Researcher: The target is ribosome hibernation promoting factor from Planctomycetota, possibly a single domain of it: MQVTITGRHVNVTNHVEGYARERAEKLPHYLDTISRVEVTIDREGNDYTCEYHVHAEGHDVFVAKAHDRDLTACIDLVHDKVVRQLNDWKSRIRDNHH
The starting nanobody, numbered sequentially along the chain, is: EVQLVESGGGLVQPGGSLRLSCAASGSLFNVVYMAWYRQAPGKGRELVAGITSAGITNYADSVKGRFTISRDNAKNTLYLQMNSLRPEDTAVYYCAFLFLDDDGDRPTQYWGQGTLVTVSS

Computed backbone of the complex, before any changes:
């Protein structure tokens, strides 16, 4: 699984990069076909914006965005949104393939 | 509210090139991802290439180095330059735009109608 972290209008420190990467590496617990996670961190005024693009092999891209004054909280928020999308997607696939 | 129209498909010989276009109409506010997918006969639809609103690109391994995704913000147009085409690239190609709501929770994806690319001798 490839993880890419990009900063826009913000310096992404080694600690922040490590934190975001560690969260992203937990995503395969929810969907084992995930091949790539792209994280974009931006600053808008006093808030950070964090955007996740999660690619599953072949077909699916899951995207979520969050903002928070605290950067690690922002990463946690967007991670939780992606997890919810992965769980919802699995439920829809199960329903459609009965 | 958003309509996508693909063009540029056709019949081409192996080793040839094509450039696909996807014209978007409507508001592109909150667009976060723009991509090309393809579906070959008897197969599922697969991601070919994508580009984020920030300009970060990704490619399927099978097309990396041969295909280039790009966009023209002034014309609201997404492009796919396809070089060194192979018979296995034969498919209907679709563009897709992905939007998020204001909270960043609920993605909505719009699809074009598709354009056929045939690579054959």
């Amino acid at each position: 699984m490839q993880v890419t972290i990009t900063g826009r209008h913000v310096n992404v420190t080694n600690h922040v990069e490590g934190y975001a990467r560690e969260r992203a590496e937990k995503l395969p617990h929810y969907l084992d076909t995930i091949s790539r996670v792209e994280v974009t961190i931006d600053r808008e005024g006093n808030d950070y914006t964090c955007e996740y693009h999660v690619h599953a092999e072949g077909h699916d891209v899951f995207v979520a965005k969050a903002h928070d004054r605290d950067l690690t909280a922002c990463i946690d928020l967007v991670h939780d949104k992606v997890v919810r999308q992965l769980n919802d997607w699995k439920s829809r696939i199960r329903d459609n393939h009965h | 509210e958003v309509q996508l129209v693909e063009s540029g498909g056709g019949l081409v010989q192996p080793g040839g090139s094509l450039r696909l276009s996807c014209a978007a109409s409507g508001s592109l506010f909150n667009v976060v991802y723009m991509a090309w997918y393809r579906q070959a006969p008897g197969k599922g639809r697969e991601l070919v290439a994508g580009i984020t609103s920030a300009g970060i690109t990704n490619y399927a391994d099978s097309v990396k180095g041969r295909f280039t995704i790009s966009r023209d913000n002034a014309k609201n147009t997404l492009y796919l330059q396809m070089n060194s085409l192979r018979p296995e690239d034969t498919a209907v190609y679709y563009c897709a735009f992905l939007f998020l709501d204001d909270d960043g929770d609920r993605p909505t994806q719009y699809w074009g109608q598709g354009t056929l690319v045939t690579v054959s001798s």

Modeller: None of these binders has been made or assayed, so every structure and outcome here is a prediction.

Researcher: What does Ile56→Lys do, in the binder's CDR2?

Modeller: The mutant is less likely to bind, by the model. Ile56 only grazes the target's Thr6, Glu38 and Thr40. A lysine might seem a natural partner for that glutamate, but the mutant has no reliable pose, and such light contacts don't explain the loss.

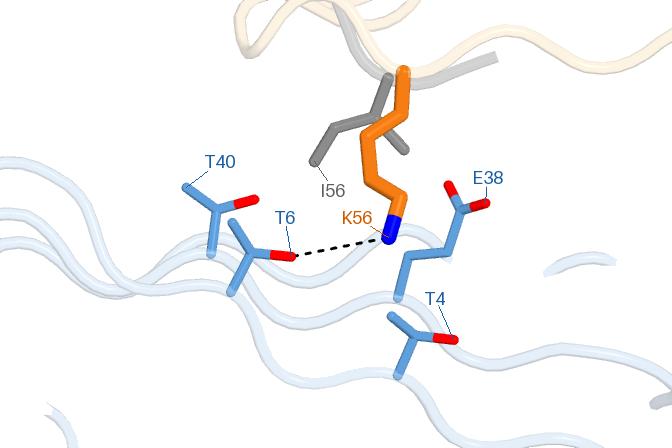
Ile56→Lys near the target's Thr6, Glu38 and Thr40, with the old side chain gray, the new one orange and target residues blue. Throughout, dashed lines are the polar contacts of just the one model drawn; a bond that most other predictions lack is treated as absent in the text.

Researcher: And Asp105→Asn, in CDR3?

Modeller: The model rates it less likely to bind. Asp105 lies against a target helix, packing on Lys81, forming a salt bridge with Arg84 and making a backbone hydrogen bond to Gln85. With asparagine the binder can't be placed confidently. The shape is nearly the same, so the missing negative charge is the probable cause.

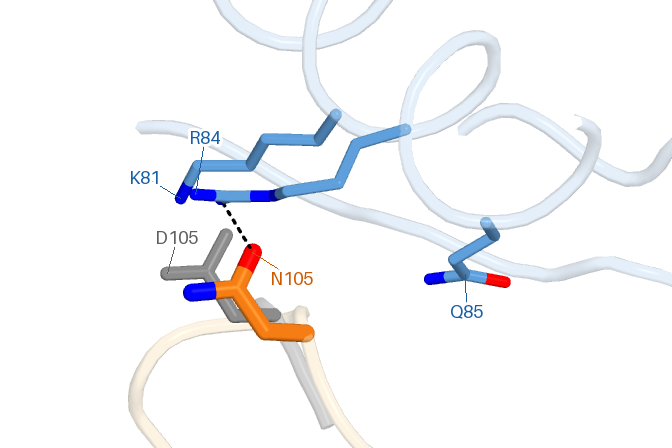
Asp105→Asn with the target's Lys81, Arg84 and Gln85.

Researcher: What about Ala54→Glu, in CDR2?

Modeller: It is about as likely to bind as the starting design, by the model, so the start remains the running best. Ala54 rests against Arg8 on a target strand. Glutamate keeps that contact and adds a salt bridge to it, perhaps earning little because both charges give up favorable contact with water to pair.

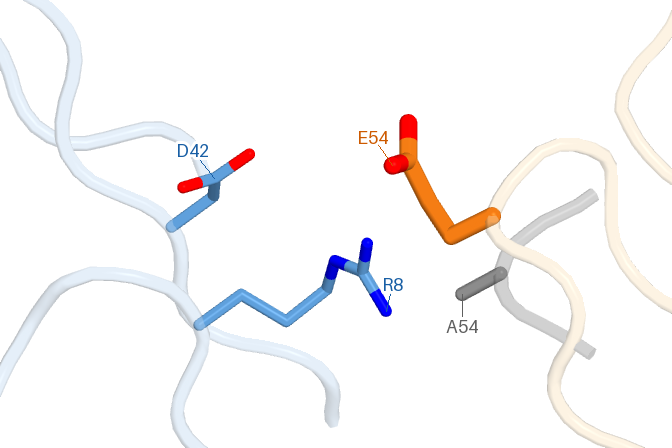
Ala54→Glu with the target's Arg8 and Asp42.

Researcher: How does Leu100→Val + Asp105→Glu fare, both in CDR3?

Modeller: That pair leaves the design less likely to bind, by the model. Leu100 spans the target's Val63, Ala64 and Lys65 along a strand, while Asp105 meets the helix. Valine shortens one side chain and glutamate lengthens the other. No dependable pose emerges, and this mutant alone can't tell us which edit is responsible.

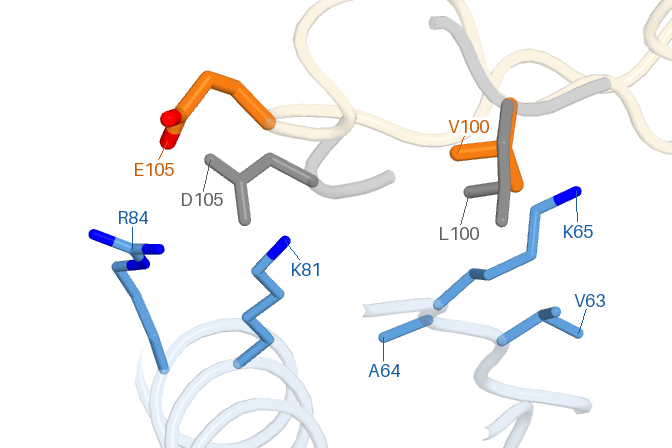
Leu100→Val + Asp105→Glu laid onto the earlier pose, with the target's Val63, Ala64, Lys65, Lys81 and Arg84.

Researcher: And Asp105→Glu by itself?

Modeller: By the model, it is more likely to bind, and it becomes the running best. Glutamate keeps the charge and the same contacts with the target's Lys81, Arg84 and Gln85. Elsewhere, binder framework residues reach the target's His59, Glu46 by packing and Leu47 through a backbone hydrogen bond. The longer side chain may let the nanobody settle differently. This also points to Leu100→Val as the liability in the previous pair.

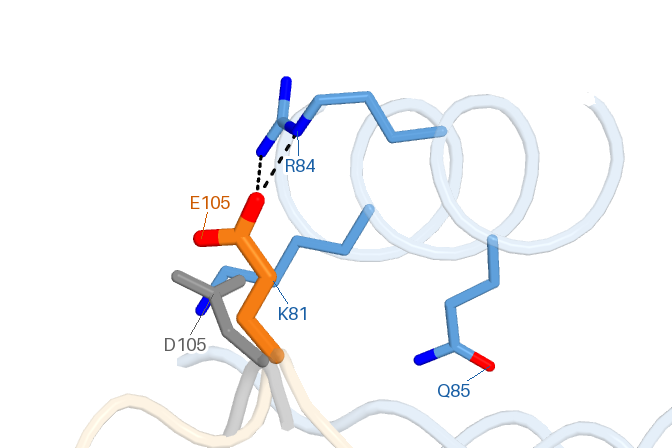
Asp105→Glu with the target's Lys81, Arg84 and Gln85.

Researcher: With Glu105 in place, what comes of Ile56→Leu + Asn58→Trp, in CDR2?

Modeller: This mutant is more likely to bind than the running best, by the model, and both edits carry forward. Ile56 only brushes the target's Thr40, and Asn58 skims its Arg36, Glu38 and His55. Now Leu56 packs against Arg8 and Trp58 against Arg36. Arginine's long stem and flat charged end suit hydrophobic and aromatic neighbors, which may explain the gain, though the credit can't be divided.

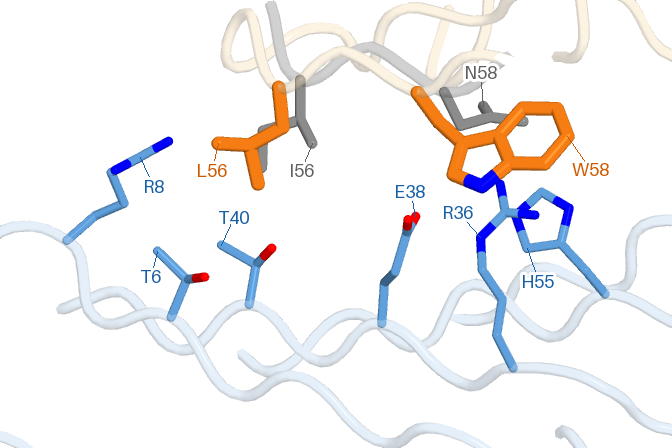
Ile56→Leu + Asn58→Trp with the target's Thr6, Arg8, Arg36, Glu38, Thr40 and His55.

Researcher: What happens with Val32→Arg + Ala54→Trp, in CDR1 and CDR2?

Modeller: The model makes it far more likely to bind, and it takes over as the running best. Val32 packs on the target's Val63, whereas arginine forms a salt bridge with Glu51, despite lying near the positive Lys65. Ala54 by now hardly reaches the target's Arg8, but tryptophan covers Arg8, Thr40 and Glu51. The binder's Leu98 also gains contact with the target's Val61. Both new side chains converge on Glu51, so they may work together.

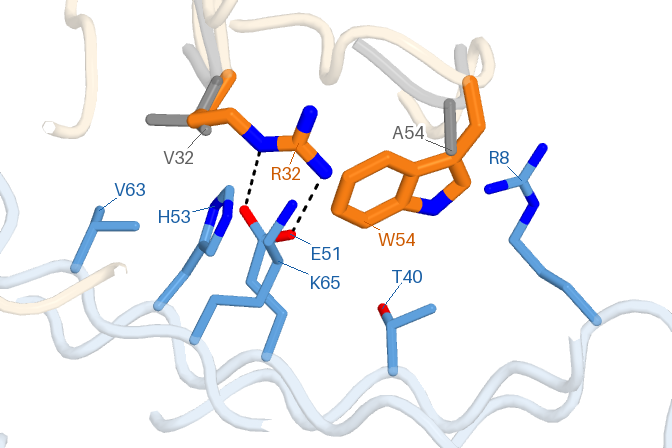
Val32→Arg + Ala54→Trp with the target's Arg8, Thr40, Glu51, His53, Val63 and Lys65.

Researcher: From that design, what about Tyr33→Phe + Gly104→Ile, in CDR1 and CDR3?

Modeller: It is far less likely to bind, by the model. Tyr33 sits on the target's His53, His55 and Val61, and Gly104 makes a backbone-to-backbone hydrogen bond with its Lys65. One edit removes a hydroxyl, and the other puts a branched side chain where the loop runs close to the target. The mutant has no trustworthy pose, and either edit could be the cause.

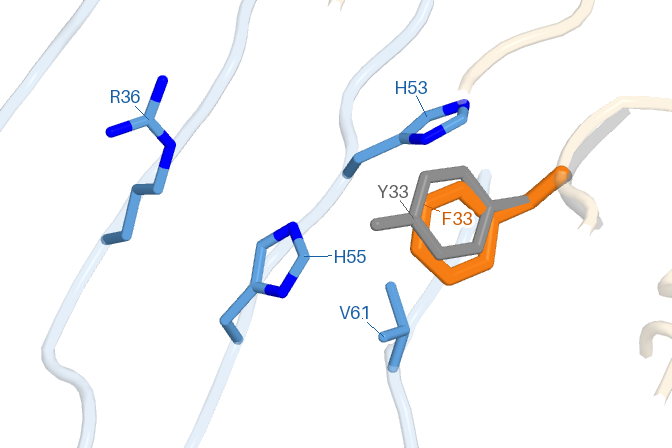
Tyr33→Phe with the target's Arg36, His53, His55 and Val61.

Researcher: And Tyr33→Asp + Pro107→Gly, in the same two loops?

Modeller: Binding is far less likely, by the model, and no clear pose is found. Aspartate replaces the ring lying on the target's histidines and Val61 with a small charged group. Glycine removes the proline that leans on the target's Gln85 and probably loosens CDR3. Both changes could plausibly hurt.

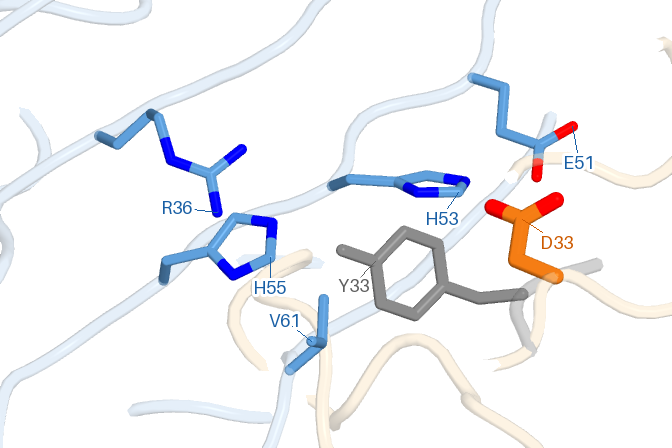
Tyr33→Asp laid onto the earlier pose, with the target's Arg36, Glu51, His53, His55 and Val61.

Researcher: What does Arg32→Val + Trp58→Asn give, restoring two original residues?

Modeller: It gives a mutant far less likely to bind than the running best, by the model. Valine returns to the target's Val63, and the salt bridge to Glu51 goes. Asn58 still packs on the target's Arg36, with a smaller side chain. The binder's Leu100 gains contact with Lys65, but its Trp54 loses Glu51 and its Leu98 loses Val61. Trp54 apparently can't sustain the improvement without one or both of the reverted residues.

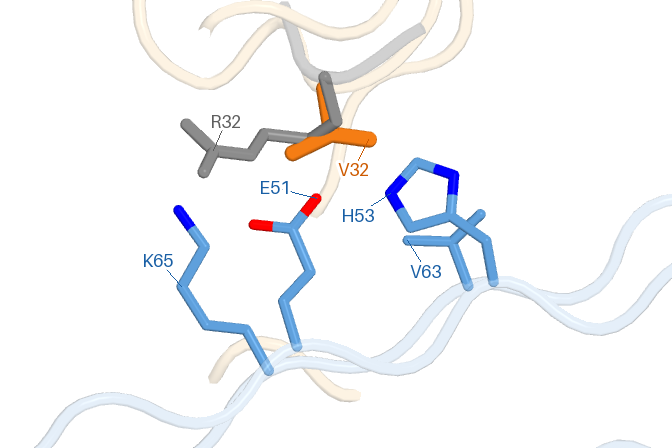
Arg32→Val with the target's Glu51, His53, Val63 and Lys65.

Researcher: How about Leu98→Ser + Gly104→Arg, in CDR3?

Modeller: By the model, this one is far less likely to bind, and its placement is uncertain. Leu98 covers the target's Val61 and Val63, a hydrophobic patch that small, polar serine would suit poorly. Arginine at 104 brings bulk and positive charge to the backbone contact with the target's Lys65. Their effects can't be separated.

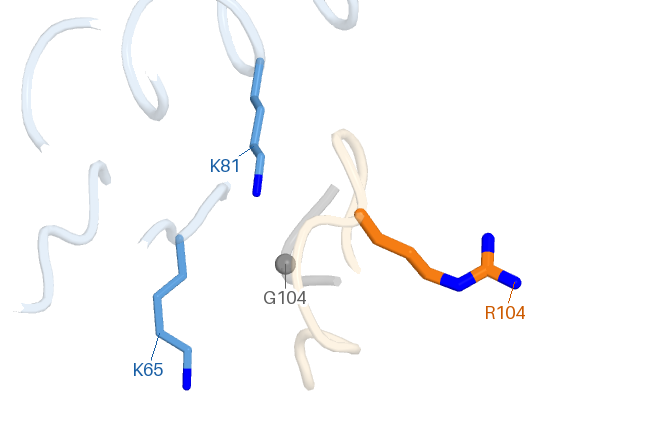
Gly104→Arg laid onto the earlier pose, with the target's Lys65 and Lys81.

Researcher: And Trp54→His + Pro107→Val, in CDR2 and CDR3?

Modeller: The model finds it far less likely to bind. Histidine offers a smaller, more polar ring where tryptophan spreads across the target's Arg8, Thr40 and Glu51. Valine lacks the backbone constraint of the proline beside the target's Gln85. Lost surface or altered loop shape could be responsible, but there is no reliable pose to inspect.

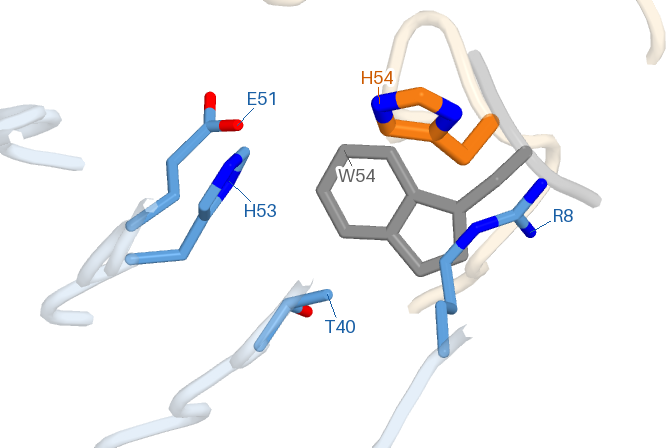
Trp54→His with the target's Arg8, Thr40, Glu51 and His53.

Researcher: What does the single edit Arg32→Asp do?

Modeller: It makes the design far less likely to bind, by the model. The charge relationships swap: aspartate bridges to the target's Lys65 and sits near the like charge of Glu51. The binder's Trp54 trades Glu51 for Asp42, and its Leu98 loses Val61. Its Tyr33 hydrogen-bonds to His55 instead of packing there, and its Glu46 picks up His59. I infer that the two salt bridges aren't interchangeable, and that pairing with Glu51 better supports the surrounding packing.

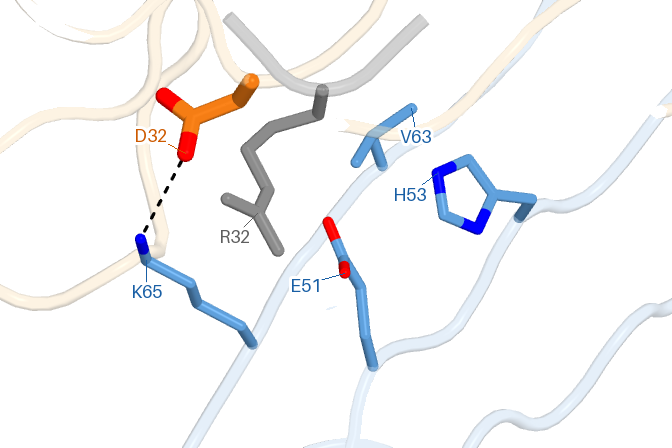
Arg32→Asp with the target's Glu51, His53, Val63 and Lys65.

Researcher: And Arg32→Asp + Glu105→Gln?

Modeller: This too is far less likely to bind than the running best, by the model. Asp32 again pairs with the target's Lys65 beside Glu51. Gln105 keeps the backbone hydrogen bond to Gln85 but packs on Arg84 instead of Lys81. The whole pose shifts: the binder's Leu98 leaves both target valines, its Tyr33 loses His55 and gains Val63, and its framework gains contacts with Asp60 and Val61. Since Asp32 alone is so costly, this says little about glutamine.

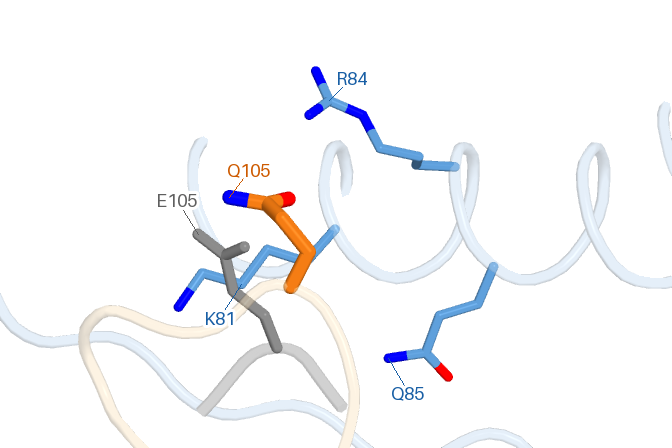
Glu105→Gln with the target's Lys81, Arg84 and Gln85.

Researcher: What about Tyr33→Leu?

Modeller: With leucine, the mutant is far less likely to bind, by the model, and has no convincing pose. Leucine is hydrophobic but lacks the flat face that tyrosine presents to the target's His53, His55 and Val61. Hydrophobicity alone seems insufficient here.

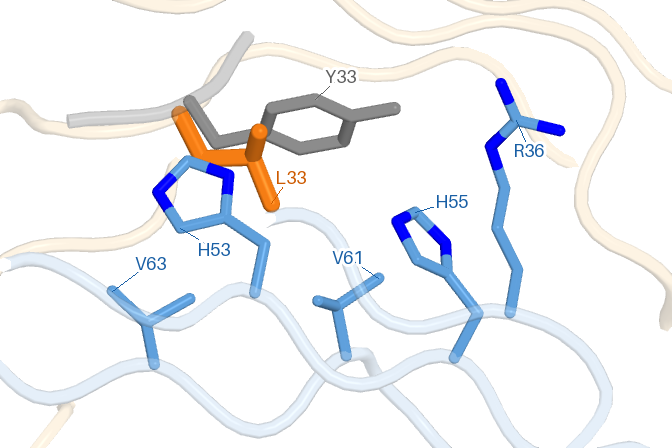
Tyr33→Leu with the target's Arg36, His53, His55, Val61 and Val63.

Researcher: And Tyr33→Phe on its own?

Modeller: The model sees it as about equally likely to bind, so the running best keeps tyrosine. Phenylalanine still packs on the target's His53 and His55, though not Val61, and the binder's Tyr37 gains contact with the target's His59. The hydroxyl looks dispensable. That implicates Gly104→Ile in the earlier pair, perhaps through crowding or backbone strain.

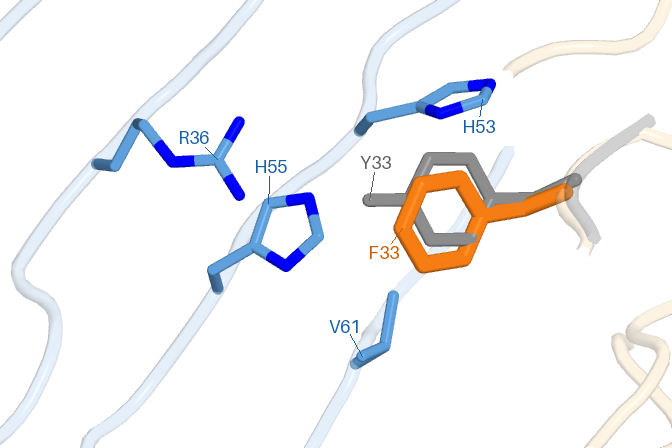
Tyr33→Phe with the target's Arg36, His53, His55 and Val61.

Researcher: How does Arg32→Asn + Thr52→Ser turn out, in CDR1 and CDR2?

Modeller: It is less likely to bind, by the model. Asn32 packs on the target's Glu51 and hydrogen-bonds to it, but offers no charge. Ser52, like threonine, only grazes the target's His53. The binder's Tyr33 and Leu47 add contacts, yet its Trp54 again loses Glu51 and its Leu98 loses Val61. A neutral hydrogen bond may only partly replace the salt bridge, though serine could contribute to the drop.

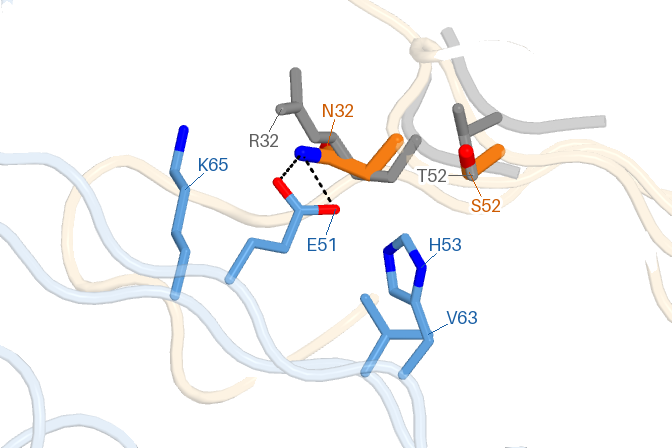
Arg32→Asn + Thr52→Ser with the target's Glu51, His53, Val63 and Lys65.

Researcher: And Tyr33→His?

Modeller: By the model, it is far less likely to bind, with no well-defined pose. Histidine is aromatic, but smaller and more polar than tyrosine or phenylalanine. Together with the leucine result, this suggests that the patch around the target's His53 and His55 needs a ring that is both broad and hydrophobic.

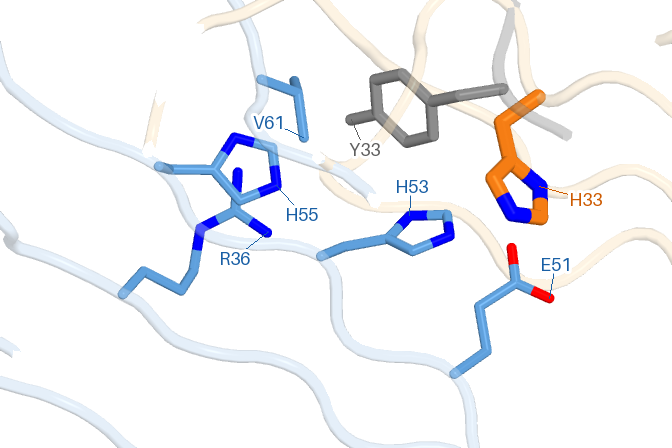
Tyr33→His laid onto the earlier pose, with the target's Arg36, Glu51, His53, His55 and Val61.

Researcher: Which design is best overall?

Modeller: The one carrying Val32→Arg + Ala54→Trp + Ile56→Leu + Asn58→Trp + Asp105→Glu. By the model it is far more likely to bind than the start, although its interface is predicted with only moderate confidence. Its sequence is: EVQLVESGGGLVQPGGSLRLSCAASGSLFNVRYMAWYRQAPGKGRELVAGITSWGLTWYADSVKGRFTISRDNAKNTLYLQMNSLRPEDTAVYYCAFLFLDDDGERPTQYWGQGTLVTVSS

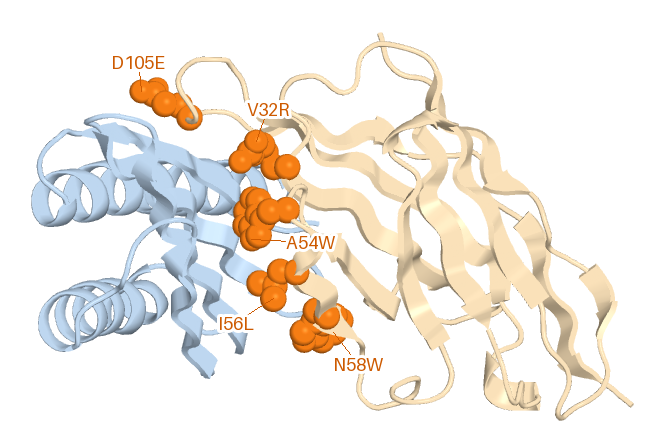
The whole final complex, with the target pale blue, the binder pale orange and side chains that differ from the start as orange spheres.

Researcher: So what does this target want from a binder?

Modeller: On the target's strands, the predictions favor broad side chains around a well-placed positive charge. The binder's Arg32 pairs with Glu51, and tyrosine or phenylalanine at 33 lies on His53 and His55. Its Trp54 covers Arg8, Thr40 and Glu51, and its Trp58 meets Arg36, though neither tryptophan is assessed alone. Its Leu98 and Leu100 supply hydrophobic cover for Val61, Val63 and Ala64.

Toward the helix, they favor keeping the shape of CDR3, with backbone hydrogen bonds from the binder's Asp103 to Lys81 and its Gly104 to Lys65, and its Pro107 against Gln85. Glutamate is preferred at 105, where it meets Lys81 and Gln85, although its salt bridge to Arg84 is absent from the final model.

The predictions argue against aspartate at binder position 32, leucine or histidine at 33, lysine at 56 and asparagine at 105. On evidence from paired edits, they also discourage shrinking Leu98 or Leu100, adding bulk at Gly104 and replacing Pro107. A new salt bridge is not enough in itself: the favored designs combine charge pairing with close packing around it.